Designing a nanobody against ribosomal protein uS17

The starting design is a 116-residue nanobody (VHH) set against loops of uS17, a small ribosomal subunit protein from Syntrophotalea carbinolica.

Target: MSKIRGNRKTRVGVVISDKMDKTVVVKVDQMVKHPIYKKYIKRRVTFKAHDEENRCNVGDKVSVVETRPLSRDKRWRVREILEKNVIL

Starting design: EVQLVESGGGLVQAGGSLRLSCAASGSTSGYNQMGWYRQAPGKQRVVVASITSGGYPDYSNSVKGRFTISRDNAKNTVYLQMNSLKPEDTAVYYCWLKFKNSLPYWGQGTQVTVSS

The two are predicted to dock like this:
Amino acid sequence: MSKIRGNRKTRVGVVISDKMDKTVVVKVDQMVKHPIYKKYIKRRVTFKAHDEENRCNVGDKVSVVETRPLSRDKRWRVREILEKNVIL
Amino acid sequence: EVQLVESGGGLVQAGGSLRLSCAASGSTSGYNQMGWYRQAPGKQRVVVASITSGGYPDYSNSVKGRFTISRDNAKNTVYLQMNSLKPEDTAVYYCWLKFKNSLPYWGQGTQVTVSS
């Protein structure tokens, strides 16, 4: 299986807030290597992602891609909704 | 308040098609999305499809390629065209409408039964 190479980073996460117009907060679990103990640990990070069409709902599993800064805190945009998981 | 009225359900044989309609009325200005849930007997309600007020559709994986959601802004109505129906599509289908960061409104549902 081949992967598409590129300069833009992608992440998979879950939408945890959709309160803002065209912006969602996405939770991503990351595996990071501890520099001293050289073992991987899971860290949970959150970040804002652009959602131009207001497509995402809380609970959706999404793919996000790194983009040029759209605002001070927004450097990601939603690329694809991988799984609709609208609670209620 | 928002009222939603579903129609178009019924009995159809496997492989067949149905078109569901949902007419929305009331205080709908500024809504974010409309869509469809379904609930089979003894199971949880699951998302089928959604469409934004700007017309962008999204689908659950189980119906992609078989179902099409669309919107008629003049009639304040959304449609779900269901093709290649399978017995596992049998459920009560609920229309829903939501504003951002809110729980959805939904109607009373319409029964879809797909026989083998």
């Amino acid at each position: 299986m081949s992967k598409i190479r590129g300069n833009r980073k992608t992440r998979v996460g879950v939408v945890i807030s959709d309160k803002m117009d065209k912006t969602v907060v996405v939770k991503v679990d990351q595996m990071v290597k501890h520099p001293i103990y050289k073992k991987y640990i899971k860290r949970r990070v959150t970040f804002k992602a652009h959602d131009e069409e207001n497509r995402c709902n809380v609970g959706d599993k999404v793919s996000v891609v790194e983009t040029r800064p759209l605002s001070r805190d927004k450097r990601w945009r939603v690329r694809e909704i991988l799984e609709k998981n609208v609670i209620l | 308040e928002v009222q939603l009225v579903e129609s178009g359900g019924g009995l159809v044989q496997a492989g067949g098609s149905l078109r569901l309609s949902c007419a929305a009325s009331g205080s709908t200005s500024g809504y974010n999305q409309m869509g469809w849930y379904r609930q089979a007997p003894g199971k949880q309600r699951v998302v089928v499809a959604s469409i934004t007020s700007g017309g962008y559709p999204d689908y659950s994986n189980s119906v992609k390629g078989r179902f099409t959601i669309s919107r008629d802004n003049a009639k304040n109505t959304v449609y779900l065209q269901m093709n290649s129906l399978k017995p596992e599509d049998t459920a009560v289908y609920y229309c829903w409408l939501k504003f951002k960061n809110s729980l959805p409104y939904w109607g009373q549902g319409t029964q879809v039964t797909v026989s083998s």

All structures and outcomes here are unverified predictions from a structural model. Numbering runs sequentially along each chain, and substitutions are always in the binder.

In CDR1, Q33 hydrogen-bonds to target N57 and the backbone of target N54 and R55. CDR2 lies against target E53 and R55, CDR3 reaches target D18, K19, N54 and N57, and the framework touches target K84 and L88. This is our first working design.

Round 1. Q: In CDR2, Y56 rests against target E53 and R55, while Y59 grazes target K84. What would you expect Y56N/Y59R to do to binding?

A: Probably weaken it, the model says. N56 keeps only target R55, and R59 finds no steady partner. Lost packing may outweigh a new hydrogen bond from binder N32 to the target's N54 backbone.

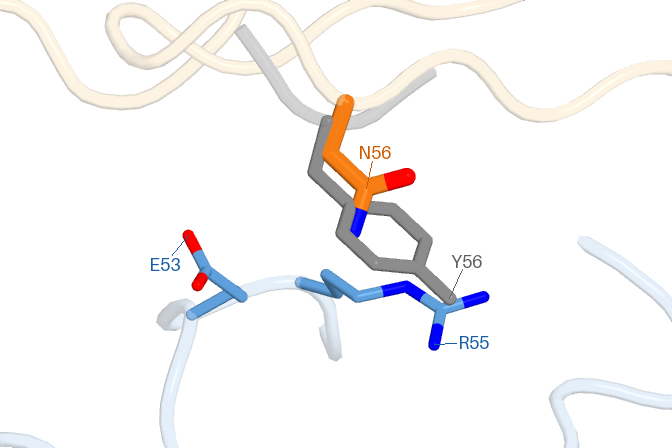
Y56N near target E53 and R55, with the old side chain gray, the new one orange and target residues blue. Throughout, dashed lines are the polar contacts of just the one model drawn; the discussion ignores those that don't recur across predictions.

Round 2. Q: N32 in CDR1 brushes target N54 and N57, while K100 in CDR3 hydrogen-bonds to target N54 and the D18 backbone. How would N32H/K100R change the interaction?

A: It is predicted to strengthen it, and both substitutions carry forward. H32 packs against target N54 and hydrogen-bonds to N57 and the C56 backbone. R100 trades the D18 bond for a salt bridge with target D21 and contact with K19. Histidine's ring and arginine's broad charged tip may both improve the fit.

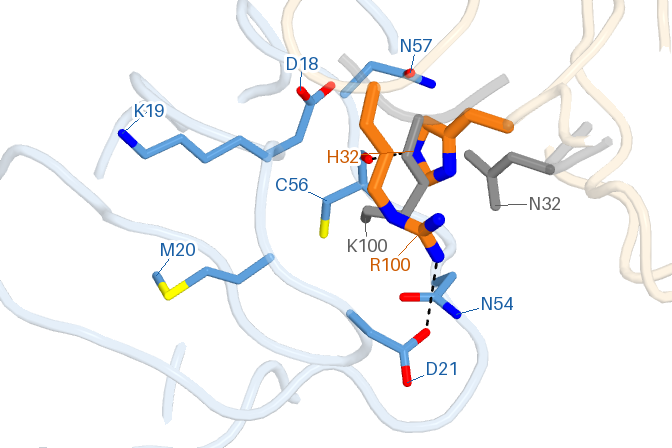
K100R and N32H near target D21, N54, C56 and N57.

Round 3. Q: Q33 makes its hydrogen bonds, while D58 in CDR2 forms a salt bridge with target R55 and touches K84. After Q33H/D58Q, does the nanobody bind more or less avidly?

A: Far less avidly, by prediction. The model cannot place it reliably, so no new contacts can be read. Histidine may be unable to reproduce glutamine's bonds, though the removed charge could also matter.

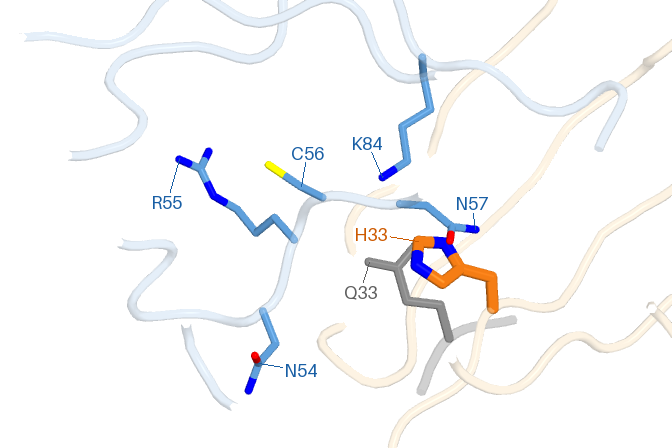
Q33H near target N54, R55 and N57.

Round 4. Q: Q33 bonds to target N54, R55 and N57, and Y56 lies against target E53 and R55. What should Q33W/Y56W do to binding strength?

A: Probably lower it, in the model. W56 keeps both neighbors. W33 packs against target D18 and N57 but retains only the N54 backbone bond. Binder Y31 gains contacts while H32 loses its own, suggesting that the added bulk displaces CDR1.

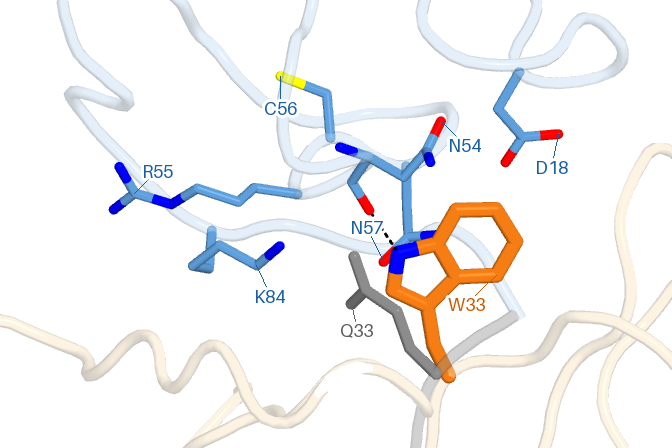
Q33W near target D18, N54, R55 and N57.

Round 5. Q: Q33 holds target N54, R55 and N57, while R100 engages target K19, D21 and N54. How would Q33D/R100N alter the interaction?

A: It is predicted to weaken it greatly, leaving no dependable bound arrangement. Plausibly, aspartate cannot donate glutamine's hydrogen bonds to the backbone, and neutral asparagine cannot replace the salt bridge.

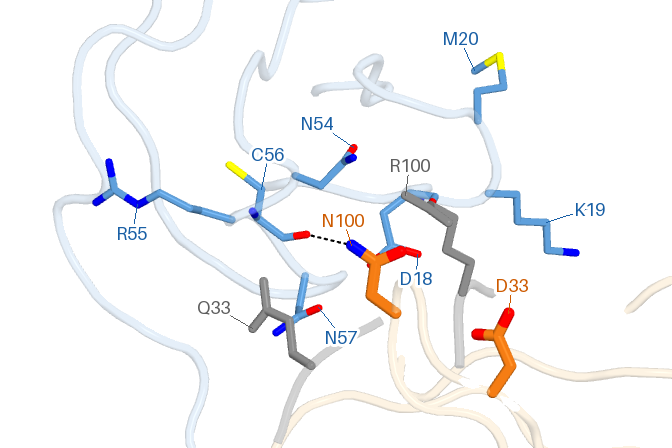
R100N and Q33D near target D18, K19, N54 and R55.

Round 6. Q: H32 contacts target N54, C56 and N57, and R100 pairs with target D21. After H32N/R100H, is binding tighter or looser?

A: Much looser, the model suggests. N32 only skims the target. H100 hydrogen-bonds to the backbone of target D18 and M20, which apparently cannot make up for the lost salt bridge and H32 bonds.

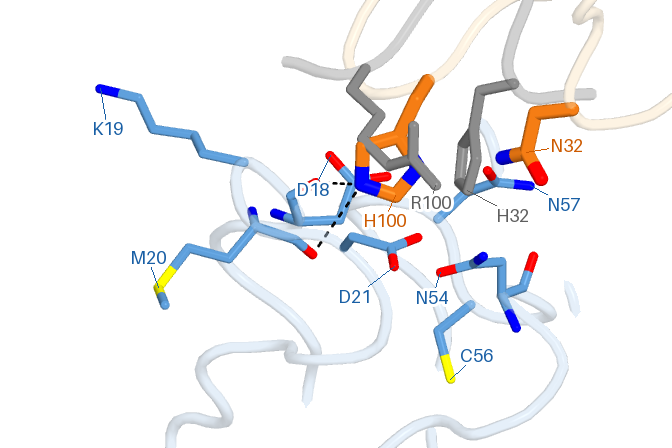
R100H and H32N near target D18, M20, D21 and N54.

Round 7. Q: With H32 still at target N54, C56 and N57, and R100 at target D21, what would you expect of H32S/R100K?

A: Weaker predicted binding. S32 makes no lasting contact, and K100 bonds only to the target's D18 backbone. Serine is probably too short, and lysine keeps the charge without the salt bridge.

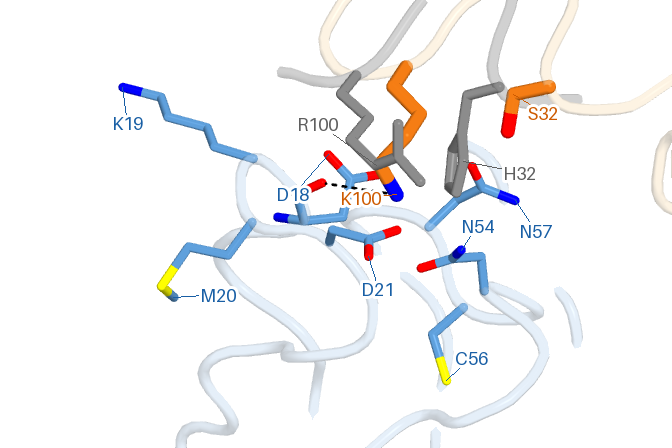
R100K and H32S near target D18, D21, N54 and N57.

Round 8. Q: D58 pairs with target R55 and touches K84, while N101 in CDR3 touches target K19 and bonds through its backbone to D18. How would D58W/N101G change the interaction?

A: It is predicted to strengthen it, and both join the working design. W58 gives up the salt bridge and packs against target K84 and V86. G101 keeps the backbone bond, and R100 settles against target D21 while losing its N54 bond. Covering nonpolar surface may be worth more here than the charge pair.

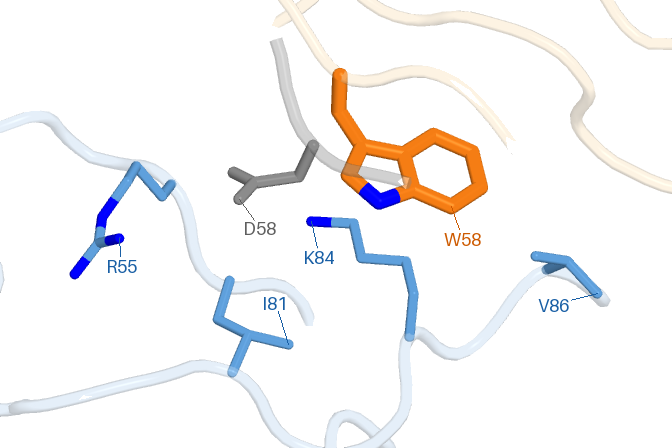
D58W near target R55, K84 and V86.

Round 9. Q: H32 and R100 hold target N57 and D21, G101 bonds to target D18, and T52 in CDR2 skims target E53 through R55. After H32Y/T52S/R100L/G101E, is binding more or less avid?

A: Far less avid, in the model. Y32 has no steady contact, and L100 touches target D21 and N54 without a charge to offer. S52 meets target E53, and E101 meets target K19 but loses the D18 bond. Packing seems a poor replacement for these polar links.

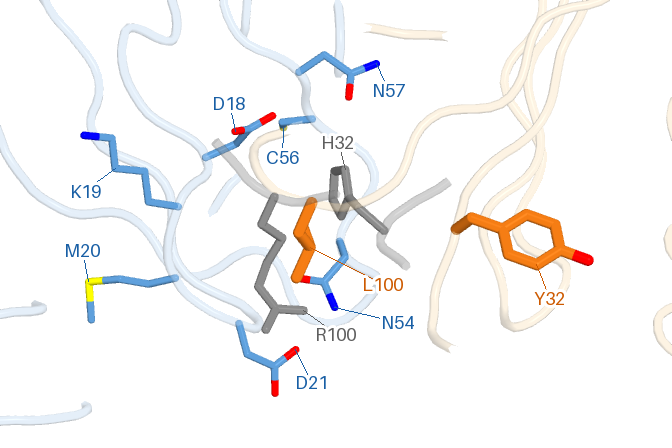
R100L and H32Y near target D21, N54 and N57.

Round 10. Q: T52 hardly meets the target, while R100 lies against target K19 and pairs with D21. What should T52R/R100K do to binding?

A: Weaken it sharply, by prediction. R52 reaches target E53 and R55, and K100 hydrogen-bonds to target D18, M20 and N54. Yet the D21 salt bridge and H32's contacts disappear, and these probably matter more.

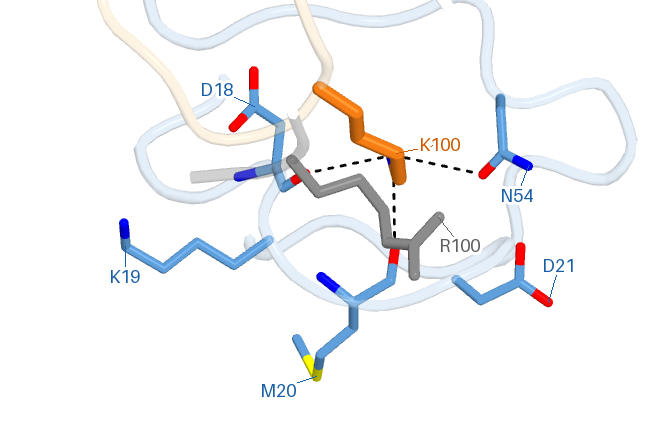
R100K near target D18, M20, D21 and N54.

Round 11. Q: Y56 lies against target E53 and R55, and R100 pairs with target D21. How would Y56F/R100D affect the interaction?

A: It is predicted to weaken it greatly. F56 keeps only target E53, and H32 loses its contacts. D100 puts a negative charge beside target D18, so repulsion likely contributes.

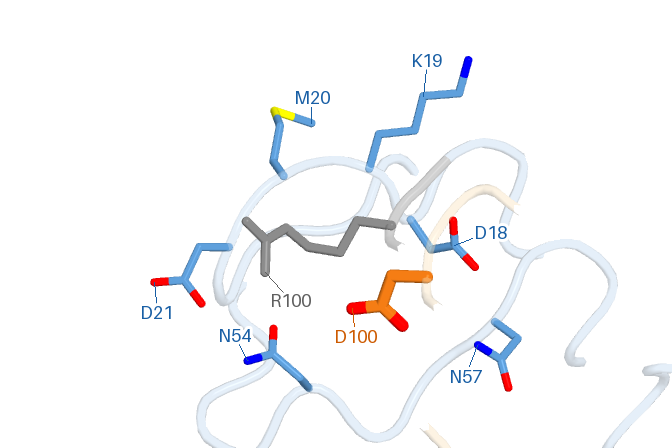
R100D near target D18 and D21.

Round 12. Q: Q33 and Y56 share target R55, while R100 and G101 hold target D21 and D18. After Q33N/Y56K/R100K/G101R, is binding tighter or looser?

A: Far looser, the model suggests. The shorter N33 keeps only its bond to target N54, and K56 brings like charge near target R55. K100 and R101 bond to the target's D18 and K19 backbone, but the D21 salt bridge and H32's contacts are gone. Any of these changes could contribute.

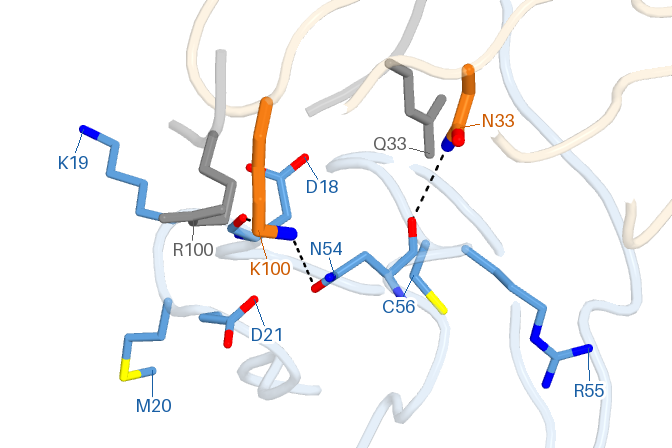
R100K and Q33N near target D18, D21, N54 and R55.

Round 13. Q: H32 holds target N54, C56 and N57, and Y56 touches target E53 and R55. In CDR3, K98 forms a salt bridge with target D18, which G101 also bonds. What would you expect of H32R/Y56F/K98R/G101F?

A: Weaker predicted binding. R32 adds salt bridges with target D18 and D51, F56 and R98 keep the old partners, and F101 packs against target S17, K19 and V58. Q33 loses its bond to target N54 and framework Y37 leaves target L88, but the contacts do not clearly explain the decline.

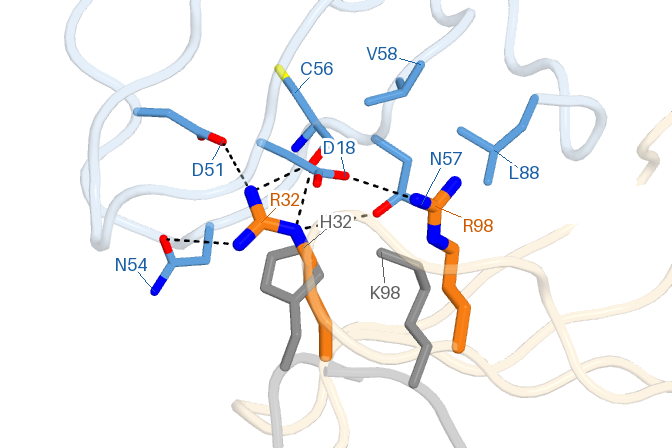
H32R and K98R near target D18, D51, N54 and N57.

Round 14. Q: Y56 rests against target E53 and R55, while T28, S53 and S102, one in each CDR, have no steady target partners. How would T28I/S53N/Y56V/S102G change the interaction?

A: It is predicted to strengthen it, and all four carry forward. V56 keeps both neighbors, the other three still lack steady contacts, and G101 gains a backbone-to-backbone hydrogen bond with target D18. G102 may let CDR3 settle, but no substitution can be credited alone.

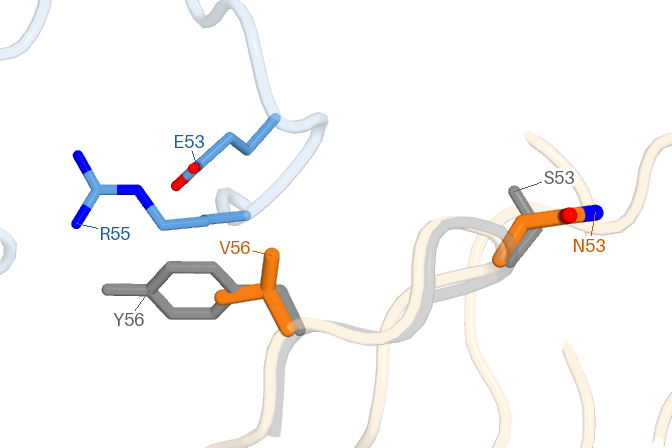
Y56V and S53N, with target E53 and R55.

Round 15. Q: Q33 bonds to target N54, R55 and N57, T52 and V56 lie by target E53 and R55, and P104 in CDR3 touches target L88. After Q33L/T52M/V56A/P104L, is binding more or less avid?

A: Far less avid, by prediction, with no trustworthy placement. Leucine's side chain cannot make Q33's hydrogen bonds, a plausible cause among several.

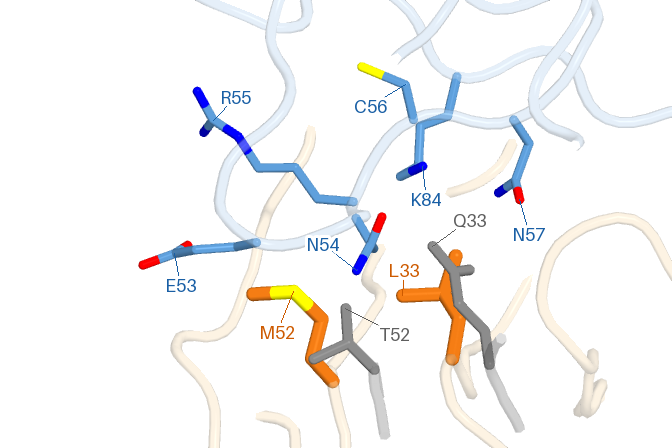
Q33L and T52M near target E53, N54, R55 and N57.

Round 16. Q: H32 contacts target N54, C56 and N57, while R100 now lies along target K19, M20 and D21. What should H32S/R100K do in this working design?

A: Weaken predicted binding sharply, more than in round 7. S32 again lacks a partner, and K100 bonds to target D18 and N54 without the D21 salt bridge. G101's new backbone bond also goes, perhaps explaining the larger drop.

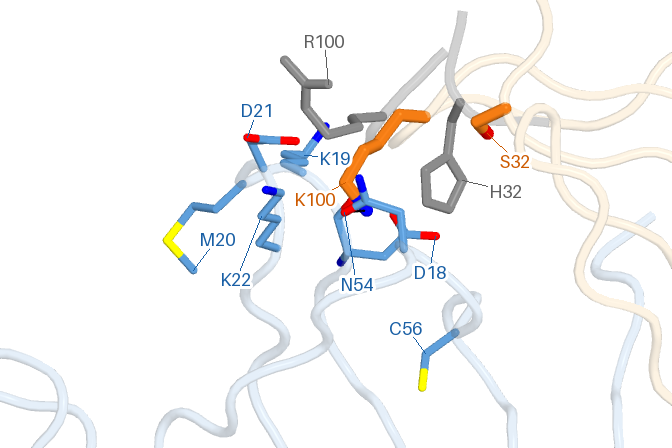
R100K and H32S near target D18, D21, N54 and C56.

The best design is that of round 14, carrying T28I/N32H/S53N/Y56V/D58W/K100R/N101G/S102G. It is predicted to bind far better than the start, with a confidently modelled interface.

Final design: EVQLVESGGGLVQAGGSLRLSCAASGSISGYHQMGWYRQAPGKQRVVVASITNGGVPWYSNSVKGRFTISRDNAKNTVYLQMNSLKPEDTAVYYCWLKFRGGLPYWGQGTQVTVSS

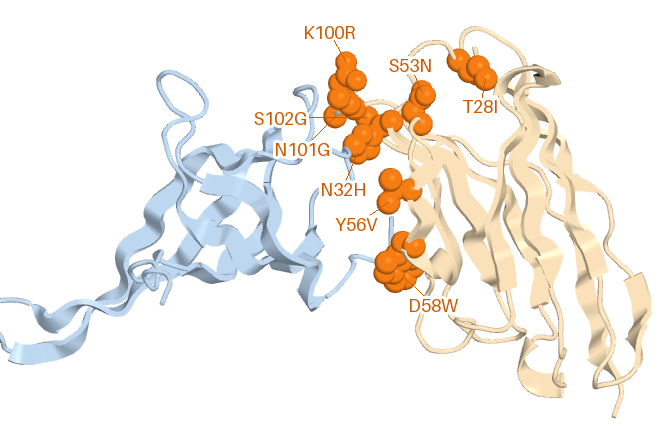
The whole final complex, with the target pale blue, the binder pale orange and side chains that differ from the start as orange spheres.

What does this target want? The predictions favor binder H32 and Q33 hydrogen-bonding to the target's N54 to N57 loop. At the target's acidic patch, they favor K98 paired with D18, R100 paired with D21, and glycine at 101 bonding through its backbone. Every round that replaces H32, Q33 or R100 fares worse, though none changes one alone.

Elsewhere the predictions favor packing: binder V56 against target E53 and R55, W58 against target K84 and V86, and Y37, Q44, V46, V47, W96 and P104 along the target's V86 to L88 tail. They argue against negative charge at binder position 100, lysine as a stand-in for that arginine, and extra contacts gained at the expense of the CDR1 hydrogen bonds.